Target, an antibiotic biosynthesis monooxygenase from Halobacteria: MIVINATLPIDPDQRDQALELIQKTAAQYREDDGTIEFQASTDIDNPNHVNFFECYEDEAALEQHRQSDHYEEFGRSIAEFLVGKPEITRYDVESTTEIEV

Starting design, a 94-residue minibinder: SPEERGERKVELFLEALRRVKNPWGRFLLAAQLGRVVRREIVSDEKKEEFREIAEEVAEEVFPDEPELREEALREIEEGEGDFFEILAALDELN

Structure prediction before any mutation:
């Protein structure tokens, strides 16, 4: 299982437009085969940073997602909203456990 | 057709590059355009236009750091990574 944690710094003057694009994109990406999770959120302490939490079954699922037309379209569409360096971390995960509370 | 698909994809990126002013977005667009130019059937005119854009964007991102500019240009012209890998490559250069 592969986990991606990514943070994109977004132009505060265009934040609403960027969030609308991201929300629509996240809904599309959740439909991809082998995508376990795709969540977008904002940071409470830095509301112009959008965080992506992504979970894929394996390398093949991640590769298929990254080669899709809608992934290319997102990359093109988000470009106008960027104002700085992203932060991206990949985790190779062997197991997960849901903790009952 | 393959020729029409390639030319249309290039035009979409060129249109975005005319609107986008920030260097990070322009680097992302230029790098993705480079992948299109290498993978699709594209006219010599559009290939030359891409080369000019690649040099402009590398200069915009690293105006005072020639070694980093060369690495940025290499990512634009030769890189094979996707959206996040392109952005990660630029982050690593800093």
């Amino acid at each position: 299982m592969i986990v991606i944690n990514a943070t994109l710094p977004i132009d505060p003057d265009q934040r609403d437009q960027a969030l609308e694009l991201i929300q629509k994109t996240a809904a599309q990406y959740r439909e991809d085969d082998g995508t376990i999770e795709f969540q977008a959120s904002t940071d409470i302490d830095n509301p112009n940073h959008v965080n992506f939490f992504e979970c894929y079954e394996d390398e093949a699922a991640l590769e298929q997602h990254r080669q899709s037309d809608h992934y290319e379209e997102f990359g093109r569409s988000i470009a106008e909203f960027l104002v700085g360096k992203p932060e991206i971390t990949r985790y190779d995960v062997e197991s997960t456990t849901e903790i009952e509370v | 057709s393959p020729e029409e698909r390639g030319e249309r994809k290039v035009e979409l990126f060129l249109e975005a590059l005319r609107r986008v002013k920030n260097p990070w977005g322009r680097f992302l667009l230029a790098a993705q355009l480079g992948r299109v130019v290498r993978r699709e059937i594209v006219s010599d005119e559009k290939k030359e236009e891409f080369r000019e854009i690649a040099e402009e964007v590398a200069e915009e991102v690293f105006p005072d750091e020639p070694e980093l500019r060369e690495e940025a240009l290499r990512e634009i012209e030769e890189g094979e990574g996707d959206f996040f890998e392109i952005l990660a490559a630029l982050d690593e250069l800093n």

The site centres on a helical stretch of the target, roughly Arg66 to Glu80, and the loop and strand that follow, through Ile88. In the starting design, binder Leu12, Phe13, Val20, Leu28 and Leu29 lie along the helical stretch, Trp24 and Leu87 meet the loop, and Phe83 and Phe84 reach toward target Leu8, Tyr71 and Ile88. Salt bridges engage target Arg66, Glu72 and Glu80. All structures here are modelled, and every effect on binding is predicted from them rather than measured.

## Step 1: p.Val20Lys

With p.Val20Lys, predicted binding is greatly reduced relative to the starting design, which remains the incumbent (the best design so far). Val20 sits in a binder loop against target Ala79 and Glu80, whereas the lysine variant cannot be placed reliably on the target. A long, charged side chain probably suits this close contact poorly, despite the neighbouring glutamate.

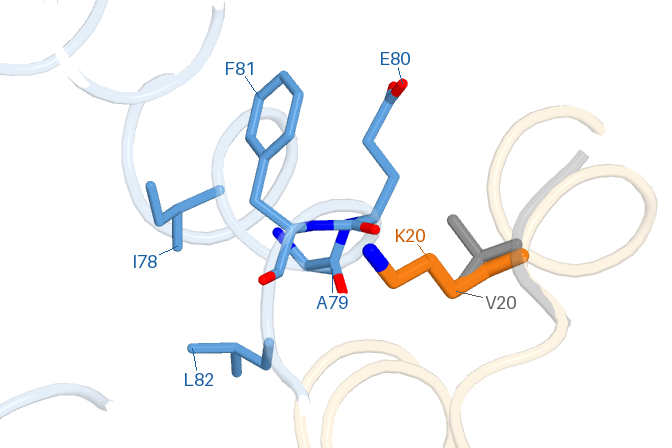
The p.Val20Lys variant is overlaid on the incumbent's pose, with the old side chain gray, the new one orange and target Ile78 to Leu82 blue. The close-ups each come from a single predicted structure, whose polar contacts are dashed; the text follows the consensus of the predictions, so the two can differ.

## Step 2: p.Gly25Val

The p.Gly25Val variant is a poorer predicted binder and is dropped. Gly25, in binder helix 2, only grazes target Ala79 and Leu82, and with valine the binding geometry becomes uncertain. Glycine may permit a close approach that a branched side chain obstructs.

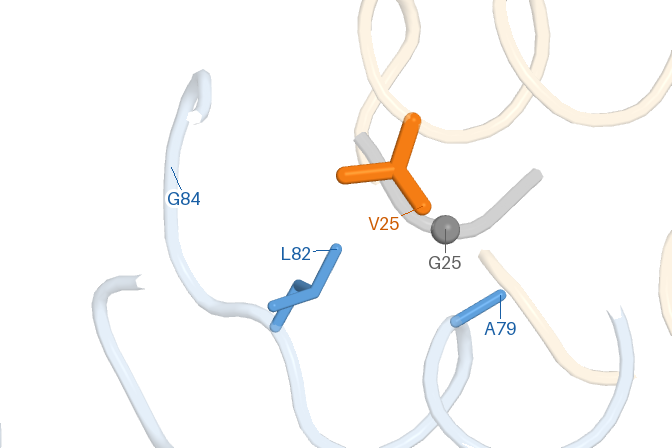
The p.Gly25Val replacement is shown with target Ala79, Leu82 and Gly84.

## Step 3: p.Asn22Met

The modelled interaction gets weaker with p.Asn22Met, so the incumbent stands. From a binder loop, Asn22 hydrogen-bonds to the backbone of target Ala79 and Leu82. Methionine cannot donate such bonds and instead rests against target Val83, apparently an inadequate exchange.

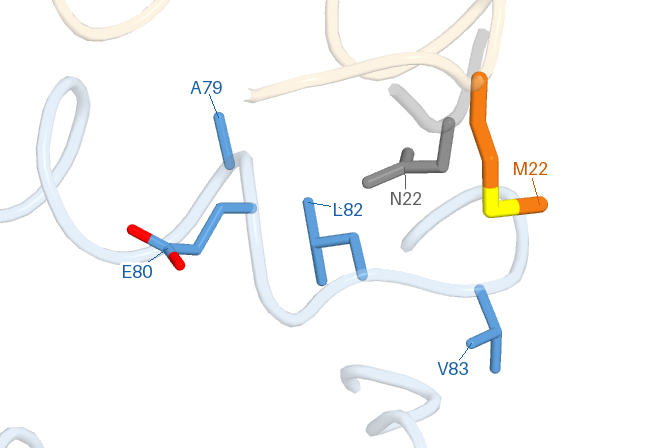
Target Ala79, Glu80, Leu82 and Val83 are drawn around p.Asn22Met.

## Step 4: p.Asp82Phe

Predicted binding is essentially unchanged by p.Asp82Phe, which is not retained. Binder loop residue Asp82 forms a salt bridge with target Arg66 and a hydrogen bond with Tyr71. Phenylalanine still touches both but makes neither polar interaction. Either these bonds add little, or the ring and small shifts elsewhere compensate.

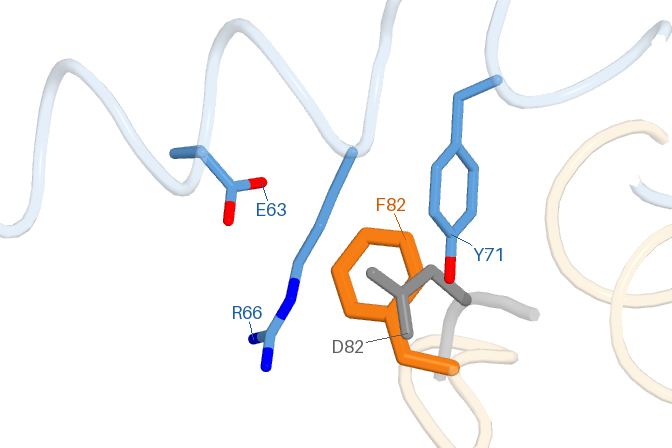
The p.Asp82Phe replacement appears with target Glu63, Arg66 and Tyr71.

## Step 5: p.Glu85Arg

The charge reversal p.Glu85Arg leaves predicted binding about the same, and the incumbent is kept. Glu85, in binder helix 5, pairs with target Arg66, while arginine only skims Arg66 and Ile88. Elsewhere, binder Asp91 gains a salt bridge to target Lys85 and binder Arg39 meets target Gln67, possibly offsetting the lost pair.

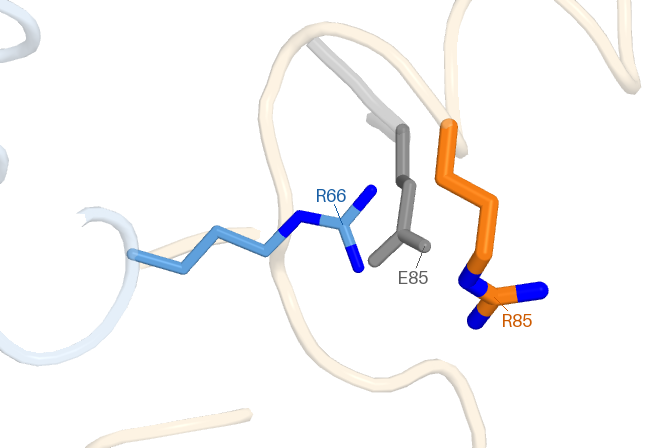
Target Arg66 is shown beside p.Glu85Arg.

## Step 6: p.Ala88Phe

The replacement p.Ala88Phe is predicted to weaken binding and is discarded. Binder Ala88, in helix 5, makes marginal contact with target Ile88, and phenylalanine makes fuller contact. The contacts do not readily explain the decline, although the bulky ring may disturb how the helix sits.

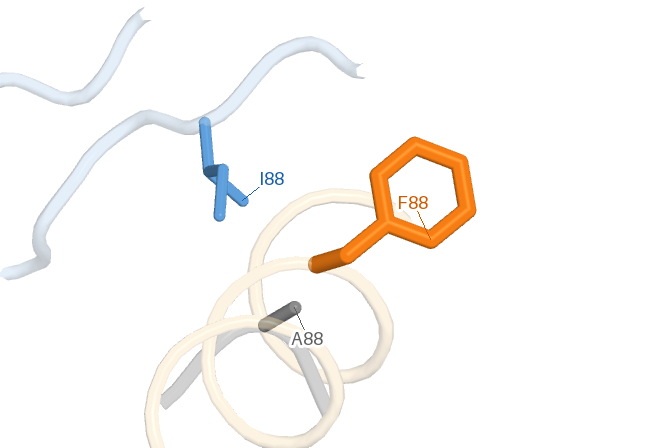
The binder's p.Ala88Phe is drawn with the target's Ile88.

## Step 7: p.Asn22Leu

The p.Asn22Leu variant is expected to be a weaker binder and is not carried forward. Like methionine, leucine touches target Val83 but gives up the hydrogen bonds to the Ala79 and Leu82 backbone. The shared result suggests that this exposed target backbone prefers a hydrogen-bond donor to a nonpolar neighbour.

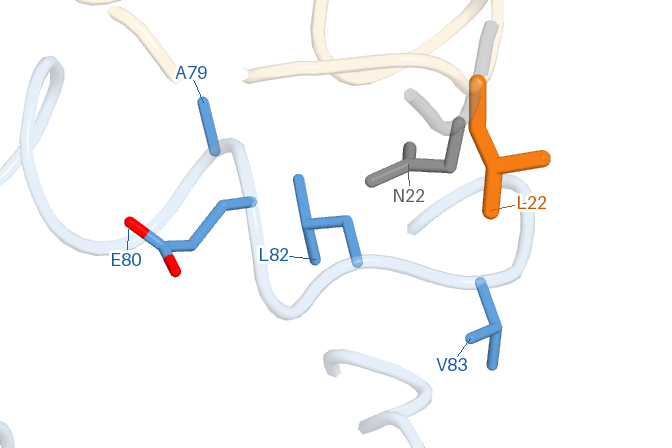
The p.Asn22Leu replacement is shown among target Ala79, Glu80, Leu82 and Val83.

## Step 8: p.Leu28Phe/p.Ile76Val/p.Asp82Ala

Together, p.Leu28Phe/p.Ile76Val/p.Asp82Ala leave the modelled interaction about as strong as before, and none is kept. In binder helix 2, Leu28 touches target Ala79, whereas phenylalanine meets Gly75 and Leu82. Binder position 76, in helix 4, has no persistent target contact either way. Alanine at binder position 82 loses target Arg66 and Tyr71, while binder Arg35 gains a salt bridge to target Glu63. Gains and losses may cancel, but their shares cannot be separated.

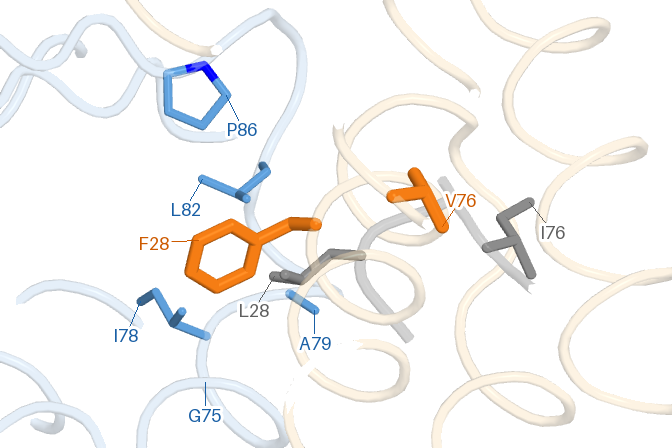
The p.Leu28Phe/p.Ile76Val replacements appear with target Gly75, Ile78, Ala79, Leu82 and Pro86.

## Step 9: p.Gln32Thr

With p.Gln32Thr, predicted binding is effectively unchanged, so the starting design is still the incumbent. Gln32, in binder helix 2, lies against target Gly75 and hydrogen-bonds to its backbone. The shorter threonine makes no lasting target contact, and binder Leu28 now touches Gly75. The hydrogen bond thus seems dispensable.

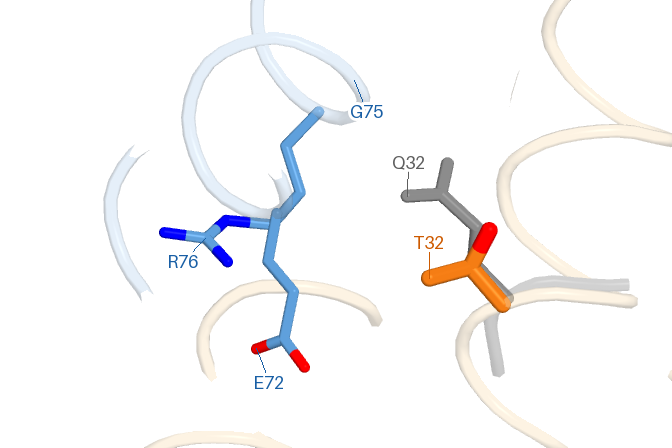
Target Glu72, Gly75 and Arg76 are drawn near p.Gln32Thr.

## Step 10: p.Asn22Gln

With p.Asn22Gln, predicted binding is improved, and the variant becomes the incumbent. Glutamine keeps the amide and extends it by one methylene. In place of the bonds to target Ala79 and Leu82, it hydrogen-bonds to the Val83 backbone and rests against that residue. Binder Leu28 also shifts from target Ala79 to Gly75 and Leu82. Since methionine and leucine reach Val83 too, the advantage plausibly lies in combining that reach with a hydrogen-bond donor.

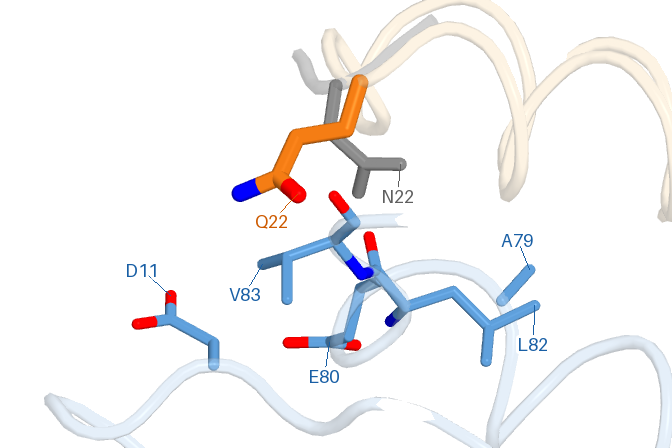
The p.Asn22Gln replacement is shown with target Asp11, Ala79, Glu80, Leu82 and Val83.

## Step 11: p.Asp91Glu

Added to the Gln22 incumbent, p.Asp91Glu makes no appreciable difference to predicted binding and is not adopted. Both acids form a salt bridge from binder helix 5 to target Lys85, whose flexible side chain presumably accommodates either length.

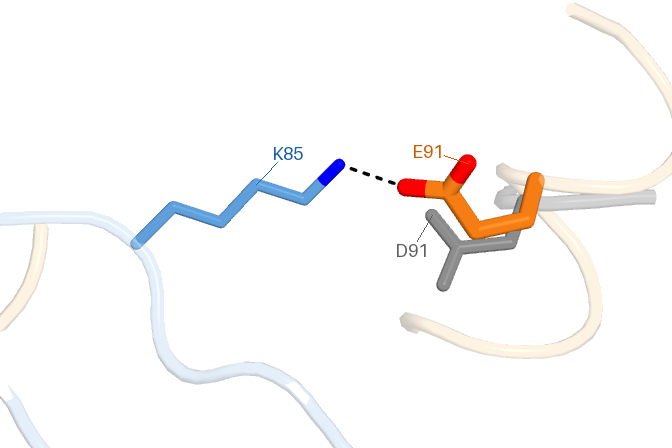
Target Lys85 is drawn beside p.Asp91Glu.

## Step 12: p.Phe83Met

Predicted binding is reduced by p.Phe83Met, so phenylalanine stays. Both side chains contact target Pro86 from binder helix 5, but the variant loses a hydrogen bond between binder Arg35 and the backbone of target Arg66. A rigid, flat ring may seat against proline better than a flexible chain, though the local contacts do not distinguish them.

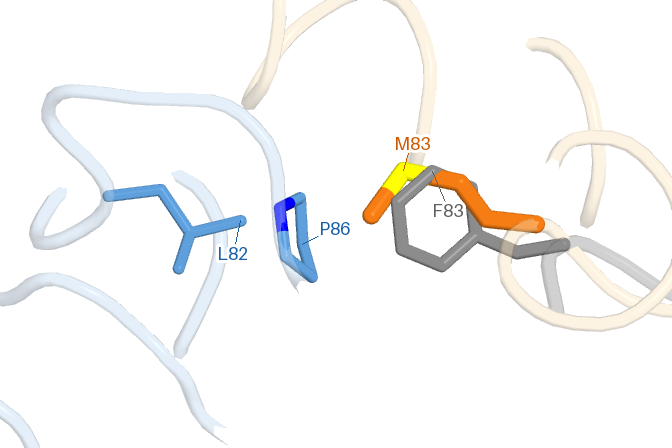
The p.Phe83Met replacement appears with target Leu82 and Pro86.

## Step 13: p.Gln22Glu/p.Arg35Met/p.Gly81Ala

The combination p.Gln22Glu/p.Arg35Met/p.Gly81Ala gives a poorer predicted binder and is set aside. Binder Glu22 still touches target Val83 but loses the backbone hydrogen bond, as expected of a carboxylate with no hydrogen to donate. In binder helix 2, Met35 gives up arginine's salt bridge to target Glu63 and its hydrogen bond to the Arg66 backbone. Binder loop position 81 has no consistent target contact before or after. Either polar loss, or an altered loop, could be responsible.

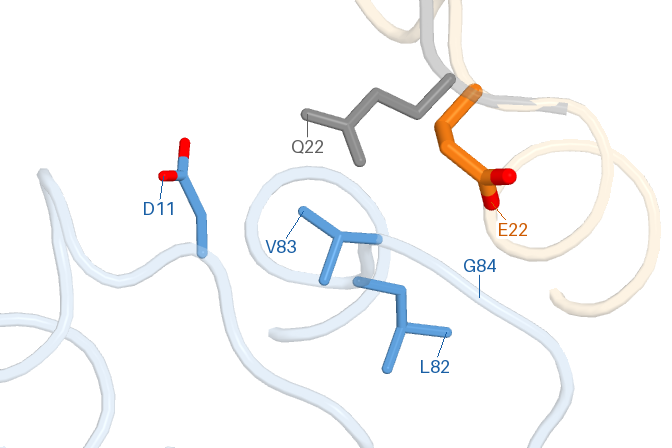
Target Asp11, Leu82, Val83 and Gly84 are shown around p.Gln22Glu.

## Step 14: p.Phe13Thr/p.Leu29Gln/p.Leu87Arg

With p.Phe13Thr/p.Leu29Gln/p.Leu87Arg, the modelled interaction gets weaker and the incumbent stands. Phe13, in binder helix 1, lies across target Glu72 and Arg76, whereas threonine offers a hydrogen bond to Arg76. Leu29, in binder helix 2, covers target Arg76 and Ala79, and glutamine stays against Arg76, bonding to its backbone, but loses Ala79. In binder helix 5, Arg87 abandons leucine's contacts with target Lys85 and Pro86, perhaps repelled by the lysine. The new hydrogen bonds apparently do not repay the lost nonpolar contact, although no single replacement can be blamed.

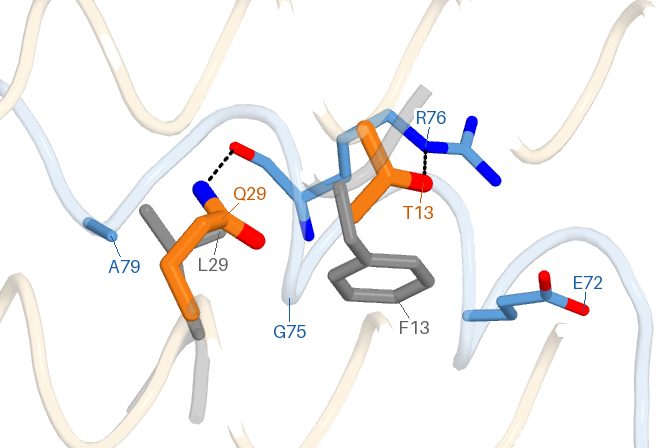
The p.Phe13Thr/p.Leu29Gln replacements are drawn with target Glu72, Gly75, Arg76 and Ala79.

## Step 15: p.Glu7Arg/p.Gln32Met/p.Glu75Leu

The combination p.Glu7Arg/p.Gln32Met/p.Glu75Leu is predicted to strengthen binding, and all three join Gln22 in the incumbent. Binder Gln32 only brushes target Tyr71 in the preceding incumbent, whereas methionine settles against Tyr71, Glu72 and Gly75. A flexible nonpolar chain may suit the helix surface left open by glycine. Binder positions 7 (helix 1) and 75 (helix 4) have no sustained target contact in either form. Met32 is therefore the most visible candidate for the gain, but its effect is not isolated.

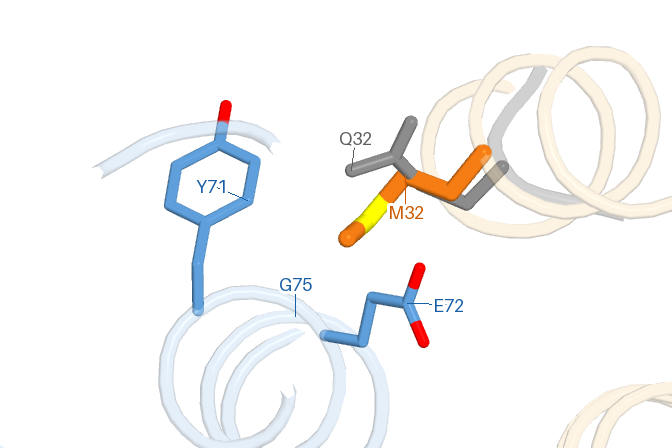
Target Tyr71, Glu72 and Gly75 are shown with p.Gln32Met.

## Step 16: p.Gly81Lys

The p.Gly81Lys variant is a better predicted binder and becomes the incumbent. Neither glycine nor lysine at this binder loop position holds a contact with the target. The adjacent Asp82 gains contact with target Tyr71, while binder Gln22 and Phe84 lose contact with target Leu82 and Arg66, respectively. These shifts do not clearly explain the gain, which may arise indirectly through loop shape or charge.

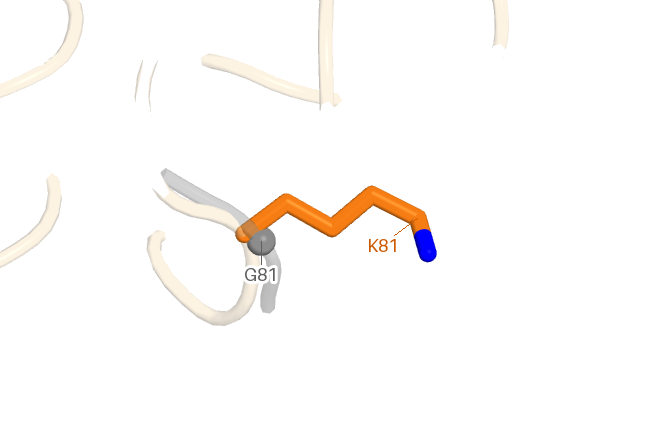
The p.Gly81Lys replacement is shown with no target residue near enough to draw.

## The resulting design

The best design overall carries p.Glu7Arg/p.Asn22Gln/p.Gln32Met/p.Glu75Leu/p.Gly81Lys. It is expected to be a much stronger binder than the starting design, and its interface is modelled with confidence.

Its sequence is: SPEERGRRKVELFLEALRRVKQPWGRFLLAAMLGRVVRREIVSDEKKEEFREIAEEVAEEVFPDEPELREEALRLIEEGEKDFFEILAALDELN

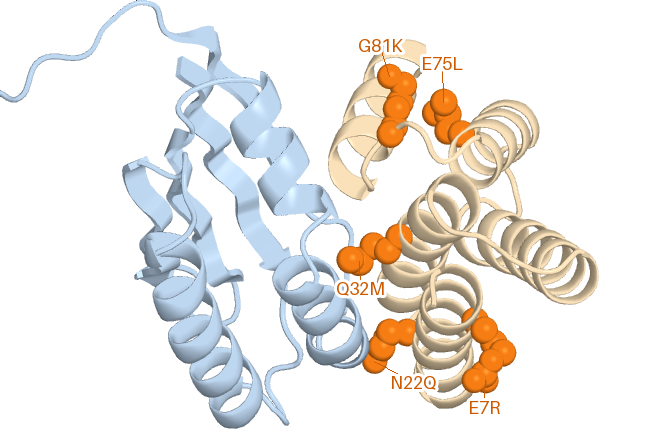
The whole complex shows the target in pale blue and the binder in pale orange, with side chains that differ from the start as orange spheres.

The predictions favor a largely nonpolar binder face over the target helix from Tyr71 to Glu80, supplied by Leu12, Phe13, Ala16, Val20, Leu28, Leu29 and Met32. Binder Trp24 covers the following target loop, and Phe83, Phe84 and Leu87 gather around target Pro86, with an aromatic ring preferred to methionine at position 83. At binder position 22 they favor an amide, glutamine above asparagine, probably for bonding to the target backbone, although that contact is not a steady feature of the final model. Lysine is preferred to glycine at binder position 81, despite having no direct partner.

Complementary charges surround this face: binder Lys9 pairs with target Asp69 and Glu72, Arg19 with Glu80, Arg35 with Glu63, Asp82 and Glu85 with Arg66, and Asp91 with Lys85. Binder positions 82 and 85 tolerate the replacements tried, and 91 accepts either acid. The predictions disfavor lysine at binder position 20 most strongly, followed by added bulk at 25 or 88 and nonpolar side chains at 22. On the less direct evidence of combined replacements, they also disfavor making positions 13, 29 and 87 polar together, or removing the hydrogen-bond donors at both 22 and 35.